Q: What surface of the target does the binder cover?

A: A mostly helical face of the AP complex subunit sigma from Hamiltosporidium, along with neighboring strands and loops. The binder, an 89-residue minibinder, meets it mainly through helices 2 and 3. The structures and changes in binding described here all come from computation, not experiment.

Q: Here are the sequences.

Target: MILKILGFNRKKEIRITRTYFKISIDDKTIIKEILLLKEPDKIIKKEKFTILFEKFASIILCFVVDNSENLFYISNAMNTFVIVLDKYFKRVCELNLIYSFDKVHYLLDNYICNGKVIETDEITILNKMNIFQEKILNEKY

Starting binder: MESREERRRRLRELMERVLEKAREVYSPEGYEGQRRALENEYRLMEAALENGRRDRARSMVALVEQIVEVSKLPEKDRATLAFLRAMLD

Folding the sequences together gives this model.
């Protein structure tokens, strides 16, 4: 199970957040631990959960998962998220995450449900995001 | 300098070797899930390269390296992953 998704910058400002299940560690502690680690580290194992994290743009993306999870499966989910954002925004940056917060959370809703990945095809997810944008534009104009 | 085609071939070869080693660690039921996840990771690495994002492909290799380490897979494959990651710089 994916327990939490968190995206933040080096100033500790949260840009992406989704909690599926309660965990014993708060966001502030997660951010502190990740920012203290050396560049090559991408995994923090805890007694009851594992934290996977990687950088993209000026953001650190973090998936907190229970210790029974298949880490290759989580790596796939993390990379799908980043690749779809990068294709959608044509080189995703932090400003995209701030000003298009609704689109970022729509992306999460389309492939992760209750901490489980329900879609693995990045093209399918990207197509759903493009349809969502068309719907918003048509409703406003 | 290594050509883009050579780099892709080495990436594919590496992912197949990681897949074979994952087969040694996971049960048959768990292996099918690992195989699918690694195949998707491979597709995503190719997609990142097609999108001009060598930095993303390098980061994906580095994450796979650490998952292999945490999963106690054979250490010789970690050296291959580290070499491939360096080539993506």
């Amino acid at each position: 199970m994916i327990l939490k998704i968190l995206g933040f910058n080096r100033k500790k400002e949260i840009r992406i957040t989704r909690t599926y299940f309660k965990i014993s560690i708060d966001d502030k502690t997660i951010i502190k631990e990740i920012l203290l680690l050396k560049e090559p580290d991408k995994i923090i194992k805890k007694e009851k959960f594992t934290i996977l994290f990687e950088k993209f743009a000026s953001i650190i993306l973090c998936f907190v998962v229970d210790n029974s999870e298949n880490l290759f499966y989580i790596s796939n989910a993390m990379n799908t998220f980043v690749i779809v954002l990068d294709k959608y925004f044509k080189r995703v940056c932090e400003l995209n995450l701030i000003y298009s917060f609704d689109k970022v959370h729509y992306l999460l809703d389309n492939y992760i449900c209750n901490g489980k990945v329900i879609e693995t095809d990045e093209i399918t997810i990207l197509n759903k995001m493009n349809i969502f944008q068309e719907k918003i534009l048509n409703e406003k104009y | 300098m290594e050509s883009r085609e050579e780099r892709r071939r080495r990436l594919r070869e590496l992912m197949e070797r990681v897949l074979e080693k994952a087969r040694e660690v996971y049960s048959p039921e768990g292996y099918e899930g690992q195989r699918r996840a690694l195949e998707n990771e491979y597709r995503l690495m190719e997609a990142a390269l097609e999108n001009g994002r060598r930095d993303r492909a390098r980061s994906m290799v580095a994450l796979v390296e650490q998952i292999v380490e945490v999963s106690k897979l054979p250490e010789k494959d970690r050296a291959t992953l580290a070499f491939l990651r360096a080539m993506l710089d």

The starting binder is the reference until a variant improves on it. What does the edit Q34S do?

A: The variant is predicted to bind more tightly and becomes the reference. On helix 2, Q34 hydrogen-bonds to target N70 and rests against target F72. Serine keeps only the bond, so a short polar side chain seems sufficient, though the contacts don't explain the gain.

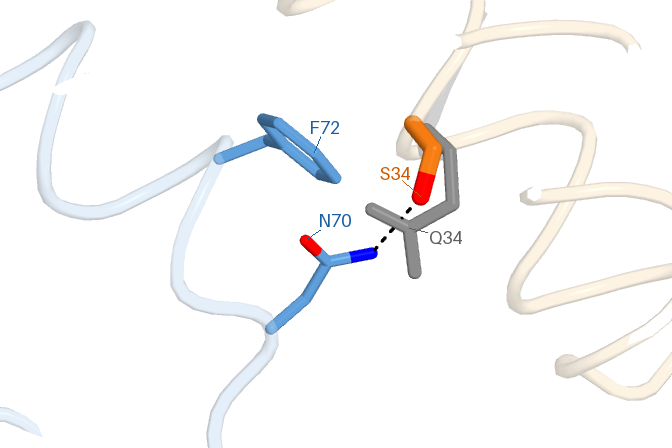
Q34S beside target N70 and F72, with the old side chain gray, the new one orange and target residues blue. Here and below, any dashes link polar atoms that lie close in one sampled model; some don't hold up in repeat predictions, and the text doesn't count them.

Q: And E41S, further along that helix?

A: Computed binding hardly moves, and the reference stands. Glutamate hydrogen-bonds to target S75, N76 and N79, while serine only grazes the first two. Those bonds may barely repay the cost of taking a charged group out of water.

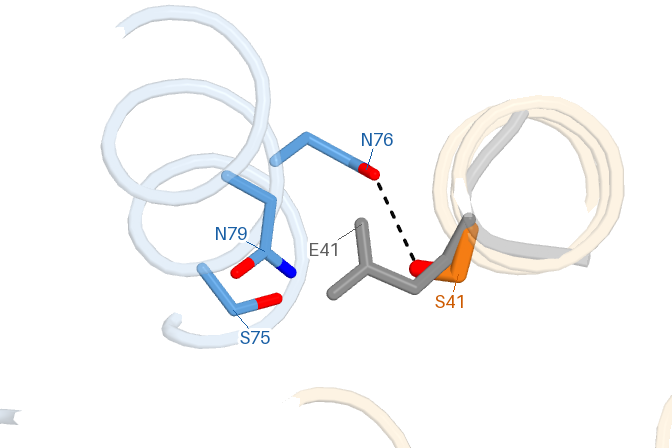
E41S with target S75, N76 and N79.

Q: What about G30Q?

A: Predicted affinity is about the same, so glycine stays. Its backbone, in helix 2, hydrogen-bonds to target N70; glutamine makes only a faint contact there.

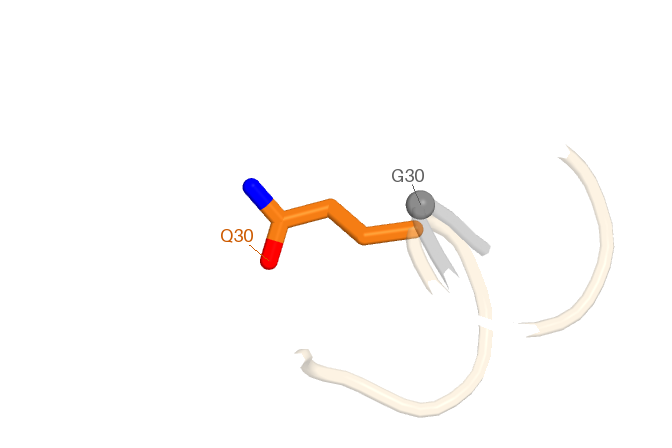
G30Q, with no target residue close enough to be drawn.

Q: How does L63T, on helix 3, fare?

A: It is expected to bind about as well, and is not kept. Leucine lies against target K42, I43, E54 and S75. The smaller threonine skims all but I43, and binder A62 loses K42, so this partly polar patch seems to tolerate looser packing.

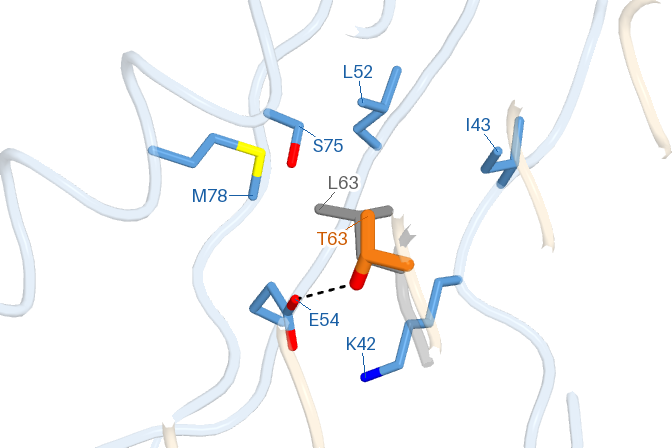
L63T among target K42, I43, E54 and S75.

Q: What happens with I67F?

A: Computed binding goes down sharply. On helix 3, I67 nestles against the target's hydrophobic L71 and F72. The variant cannot be placed reliably, so its contacts are unknown, but a rigid ring may not fit.

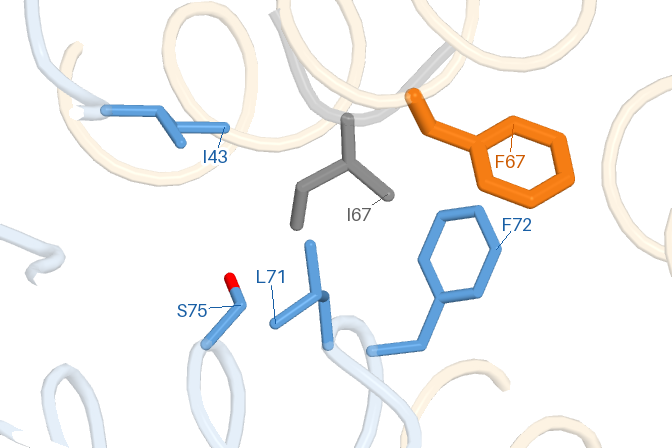
I67F laid onto the reference pose, near target L71 and F72.

Q: And G33N/S34K/R56W together?

A: They are predicted to destabilize the complex greatly. In the reference, G33 sits at the edge of target N70 and Y73, and S34 bonds to N70. R56, on helix 3, forms a salt bridge with target E54, bonds to N79 and touches V82. No dependable arrangement emerges for the variant, and no single edit can be blamed.

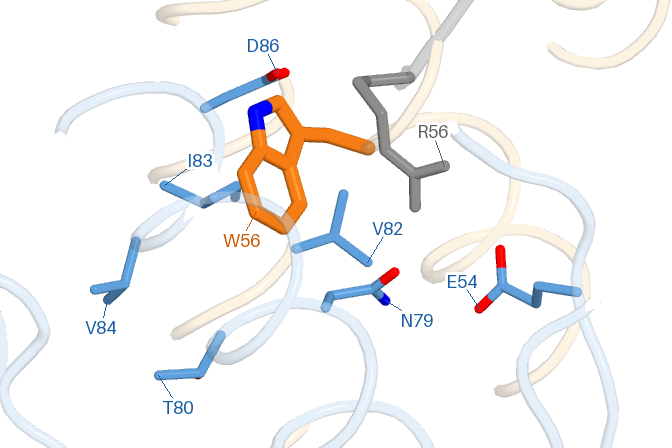
R56W laid onto the reference pose, near target E54, N79 and V82.

Q: What does M60F do?

A: This variant is expected to be a weaker binder. Methionine, on helix 3, leans on target N79. The variant's placement is uncertain, but a flexible chain may suit that spot better than a ring.

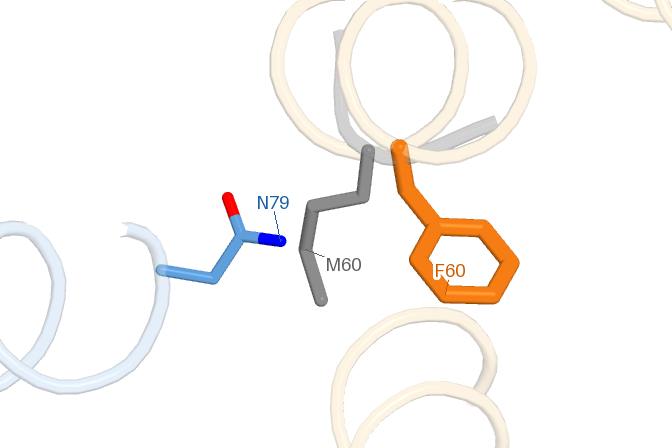
M60F beside target N79.

Q: How about I67L?

A: Predicted affinity decreases, and the binding geometry is again unresolved. Leucine matches isoleucine in size and hydrophobicity but branches further out, which suggests that shape matters against target L71 and F72.

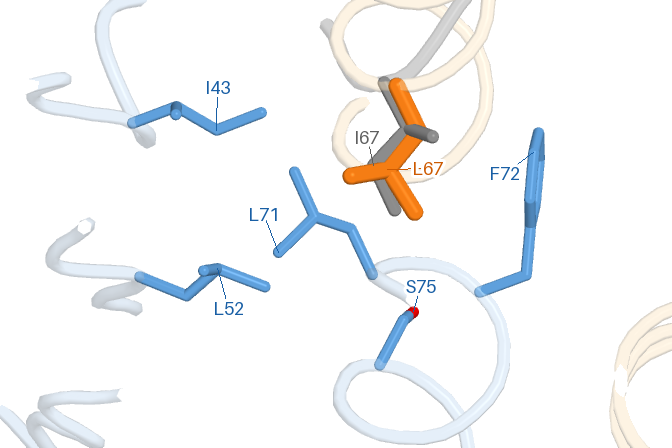
I67L near target I43, L71 and F72.

Q: And E41Q?

A: Computed binding is essentially unchanged, and the reference remains. Glutamine keeps the hydrogen bonds to target S75 and N79 and still touches N76. These neutral partners apparently need no negative charge.

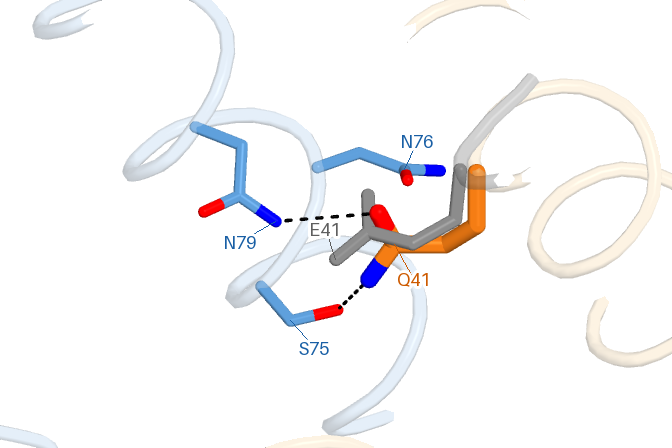
E41Q with target S75, N76 and N79.

Q: What comes of G33K?

A: It is predicted to bind much more tightly and becomes the reference. Glycine scarcely reaches target N70 and Y73. Lysine lies along both and forms a salt bridge with target E69, so its carbon chain and its charge probably both help. It may also steady helix 2.

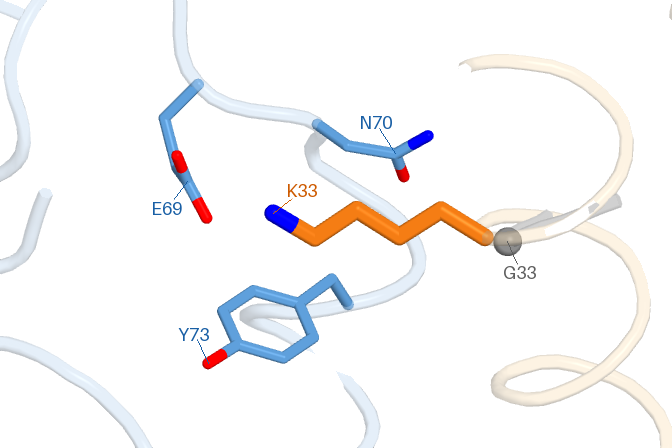
G33K with target E69, N70 and Y73.

Q: What about L38R/R53Q/L63T?

A: The variant is predicted to bind more weakly. On helix 2, arginine largely gives up leucine's contact with target F72. In a loop, Q53 loses arginine's salt bridge to target D86, and T63 again packs loosely. Binder V18 and Y26 also leave F72, and K33 loses its salt bridge, despite new contacts from binder A37 and E41. L63T was neutral earlier, which points toward the other two edits without separating them.

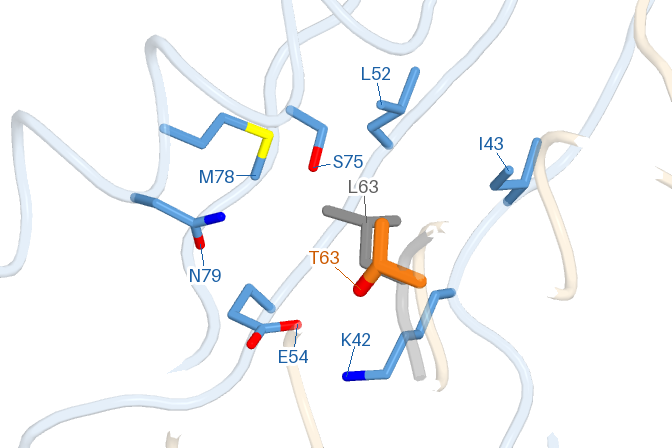
L63T near target K42, I43, E54 and S75.

Q: And E41N/L49I/I67F?

A: Computed binding goes down. N41 bonds to target N76 and N79 but loses S75, and position 49 has no lasting target contact with either residue. F67 fails to keep isoleucine's hold on target L71 and F72. Given its earlier result alone, I67F is the likeliest cause.

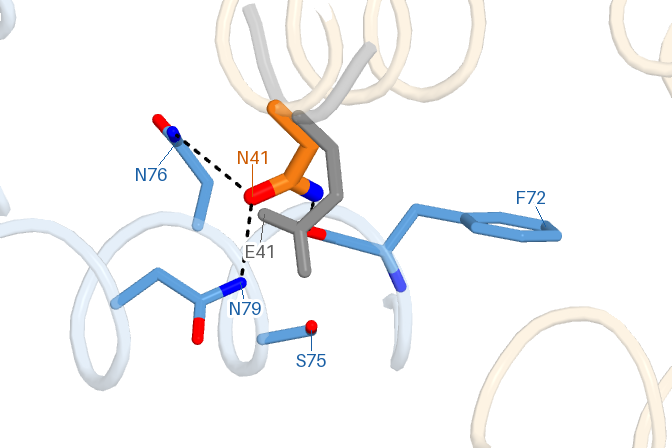
E41N with target S75, N76 and N79.

Q: How does G30Q/E41S/L44Q fare?

A: The set is predicted to stabilize the complex, and all three edits join the reference. Q30 keeps the backbone bond to target N70 and adds another, while S41 bonds only to target N76. On helix 2, L44 lies against target N79, T80, I83 and E122, a largely polar patch. Glutamine still touches I83 and hydrogen-bonds to N76, T80 and E122. The first two edits were neutral separately in an earlier reference, so L44Q is a plausible source of the gain, but it is not tested alone.

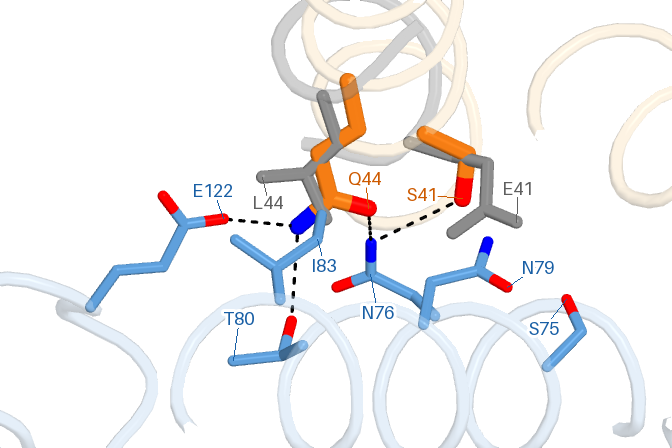
L44Q and E41S with target N76, T80, I83 and E122.

Q: What does L63Y/I67M/R85Y do?

A: Predicted affinity decreases steeply. Y63 leaves target I43, touches E54 and bonds to the backbone of target F53. M67 still meets target L71 and F72, and position 85, on helix 4, stays off the interface. Binder R56 trades target D86 for E54, and K33 slips off N70. The bulky tyrosine may shift the binder, but the contacts don't settle the cause.

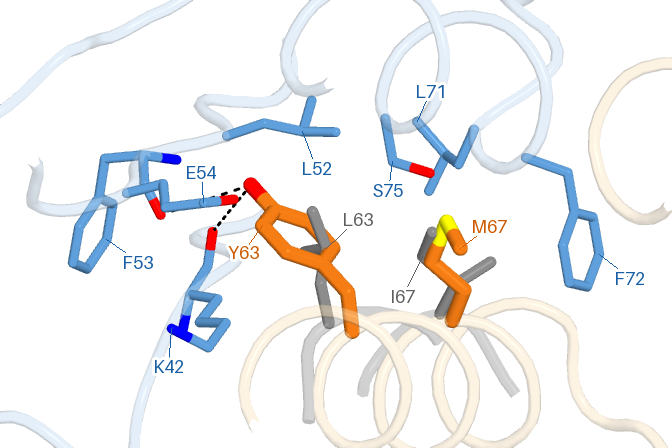
L63Y and I67M near target K42, F53, L71 and F72.

Q: And L38A?

A: This is expected to be a far weaker binder. Leucine presses on target F72, which alanine is too short to reach. Binder A37 and V64 gain contacts, but K33 loses target E69 and N70. L38 probably both covers the ring and holds helix 2 in position.

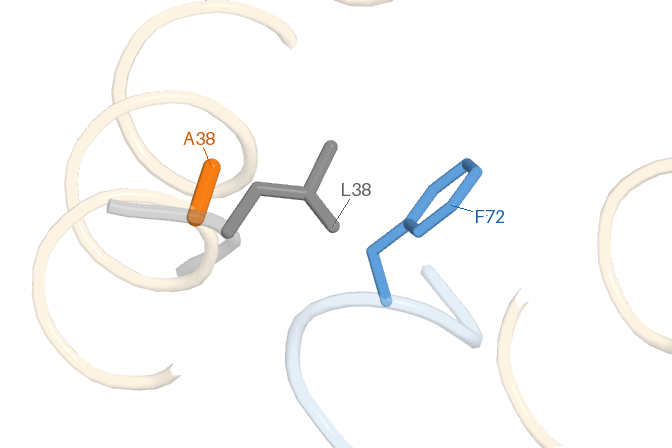
L38A beside target F72.

Q: What about R56D/M60R/R85Y?

A: Computed binding drops a long way, with no trustworthy model of the complex. In the reference, R56 touches target V82 and pairs with D86, which aspartate would likely repel. M60R puts a charge where methionine meets target N79, and R85 has no lasting contact to lose. The edits' shares cannot be separated.

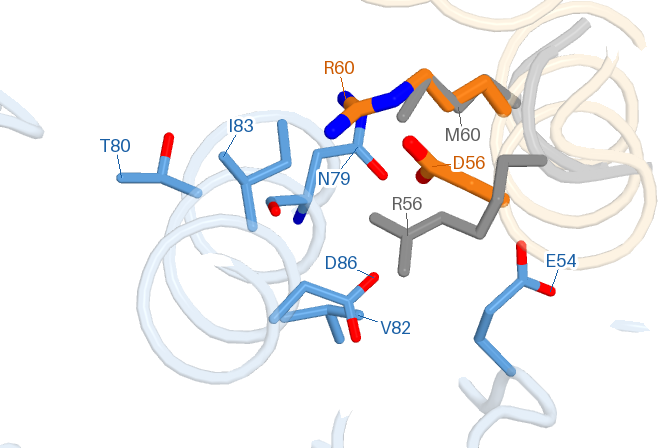
M60R and R56D laid onto the reference pose, near target N79, V82 and D86.

Q: How does I67H fare?

A: It is predicted to bind far more weakly. Histidine touches target F72 but loses L71, and binder V18 and Y26 come away from F72. A polar ring seems to disturb this hydrophobic cluster.

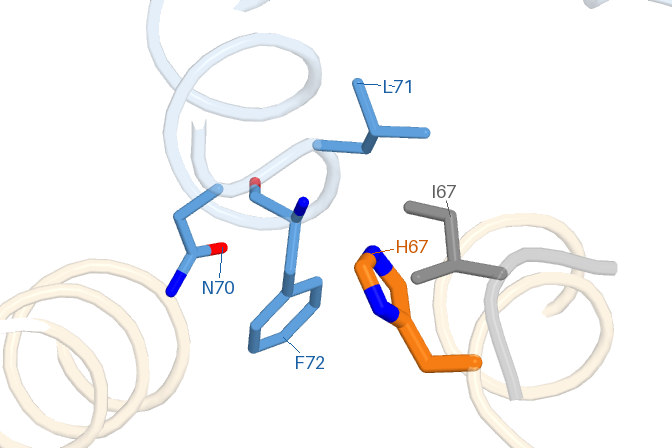
I67H near target L71 and F72, with the old binder laid onto the new pose.

Q: And I67F on the present reference?

A: Predicted affinity again decreases greatly. Phenylalanine reaches target F72 but not L71, binder Y26 loses F72, and binder S59 and L63 lose target K42. As leucine also falls short here, the site seems to need isoleucine's particular shape.

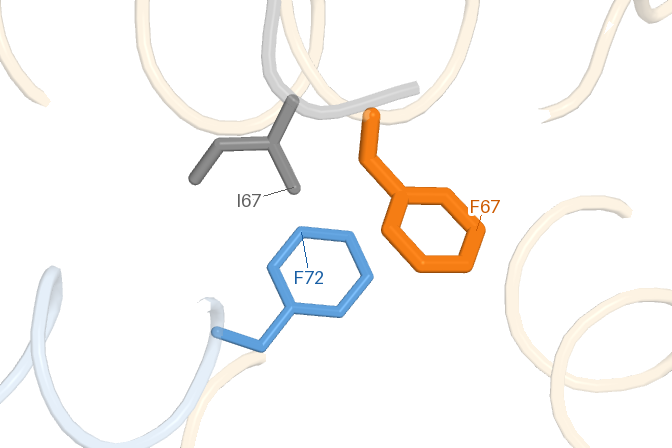
I67F beside target F72, with the old binder laid onto the new pose.

Q: What does V68G do?

A: It is predicted to destabilize the complex. Valine only brushes target F72, glycine has no lasting contact, and binder R56 loses its salt bridge to target D86. So small a direct contact explains little; glycine may instead loosen helix 3.

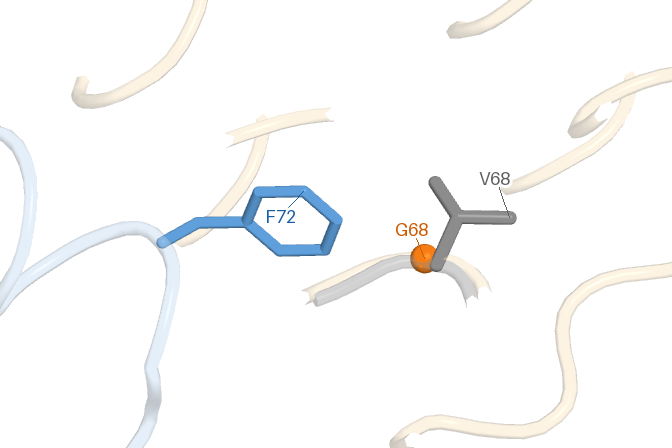
V68G beside target F72.

Q: Which design is best overall?

A: The one carrying G30Q/G33K/Q34S/E41S/L44Q. It is predicted to bind much more tightly than the starting binder, and its interface is modelled with confidence.

Its sequence: MESREERRRRLRELMERVLEKAREVYSPEQYEKSRRALENSYRQMEAALENGRRDRARSMVALVEQIVEVSKLPEKDRATLAFLRAMLD

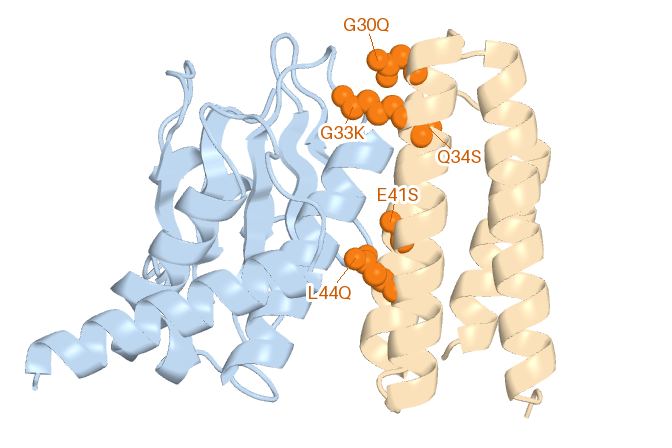
The final complex, with the target pale blue, the binder pale orange and side chains that differ from the start as orange spheres.

Q: What does this target want from a binder?

A: The predictions favor a close hydrophobic fit around target L71 and F72. Binder I67 and L38 carry it, with V18, Y26 and A37 also against F72. Around that core they favor polar partners: lysine at binder position 33 for target E69, serine at 34 for N70, and probably glutamine at 44 for N76, T80 and E122. Binder R53 and R56 pair with target D86, though they are only ever changed alongside other residues. Position 41 accepts several polar side chains, and 63 tolerates threonine.

The predictions argue against rings or even leucine at 67, phenylalanine in place of M60, alanine at 38 and glycine at 68.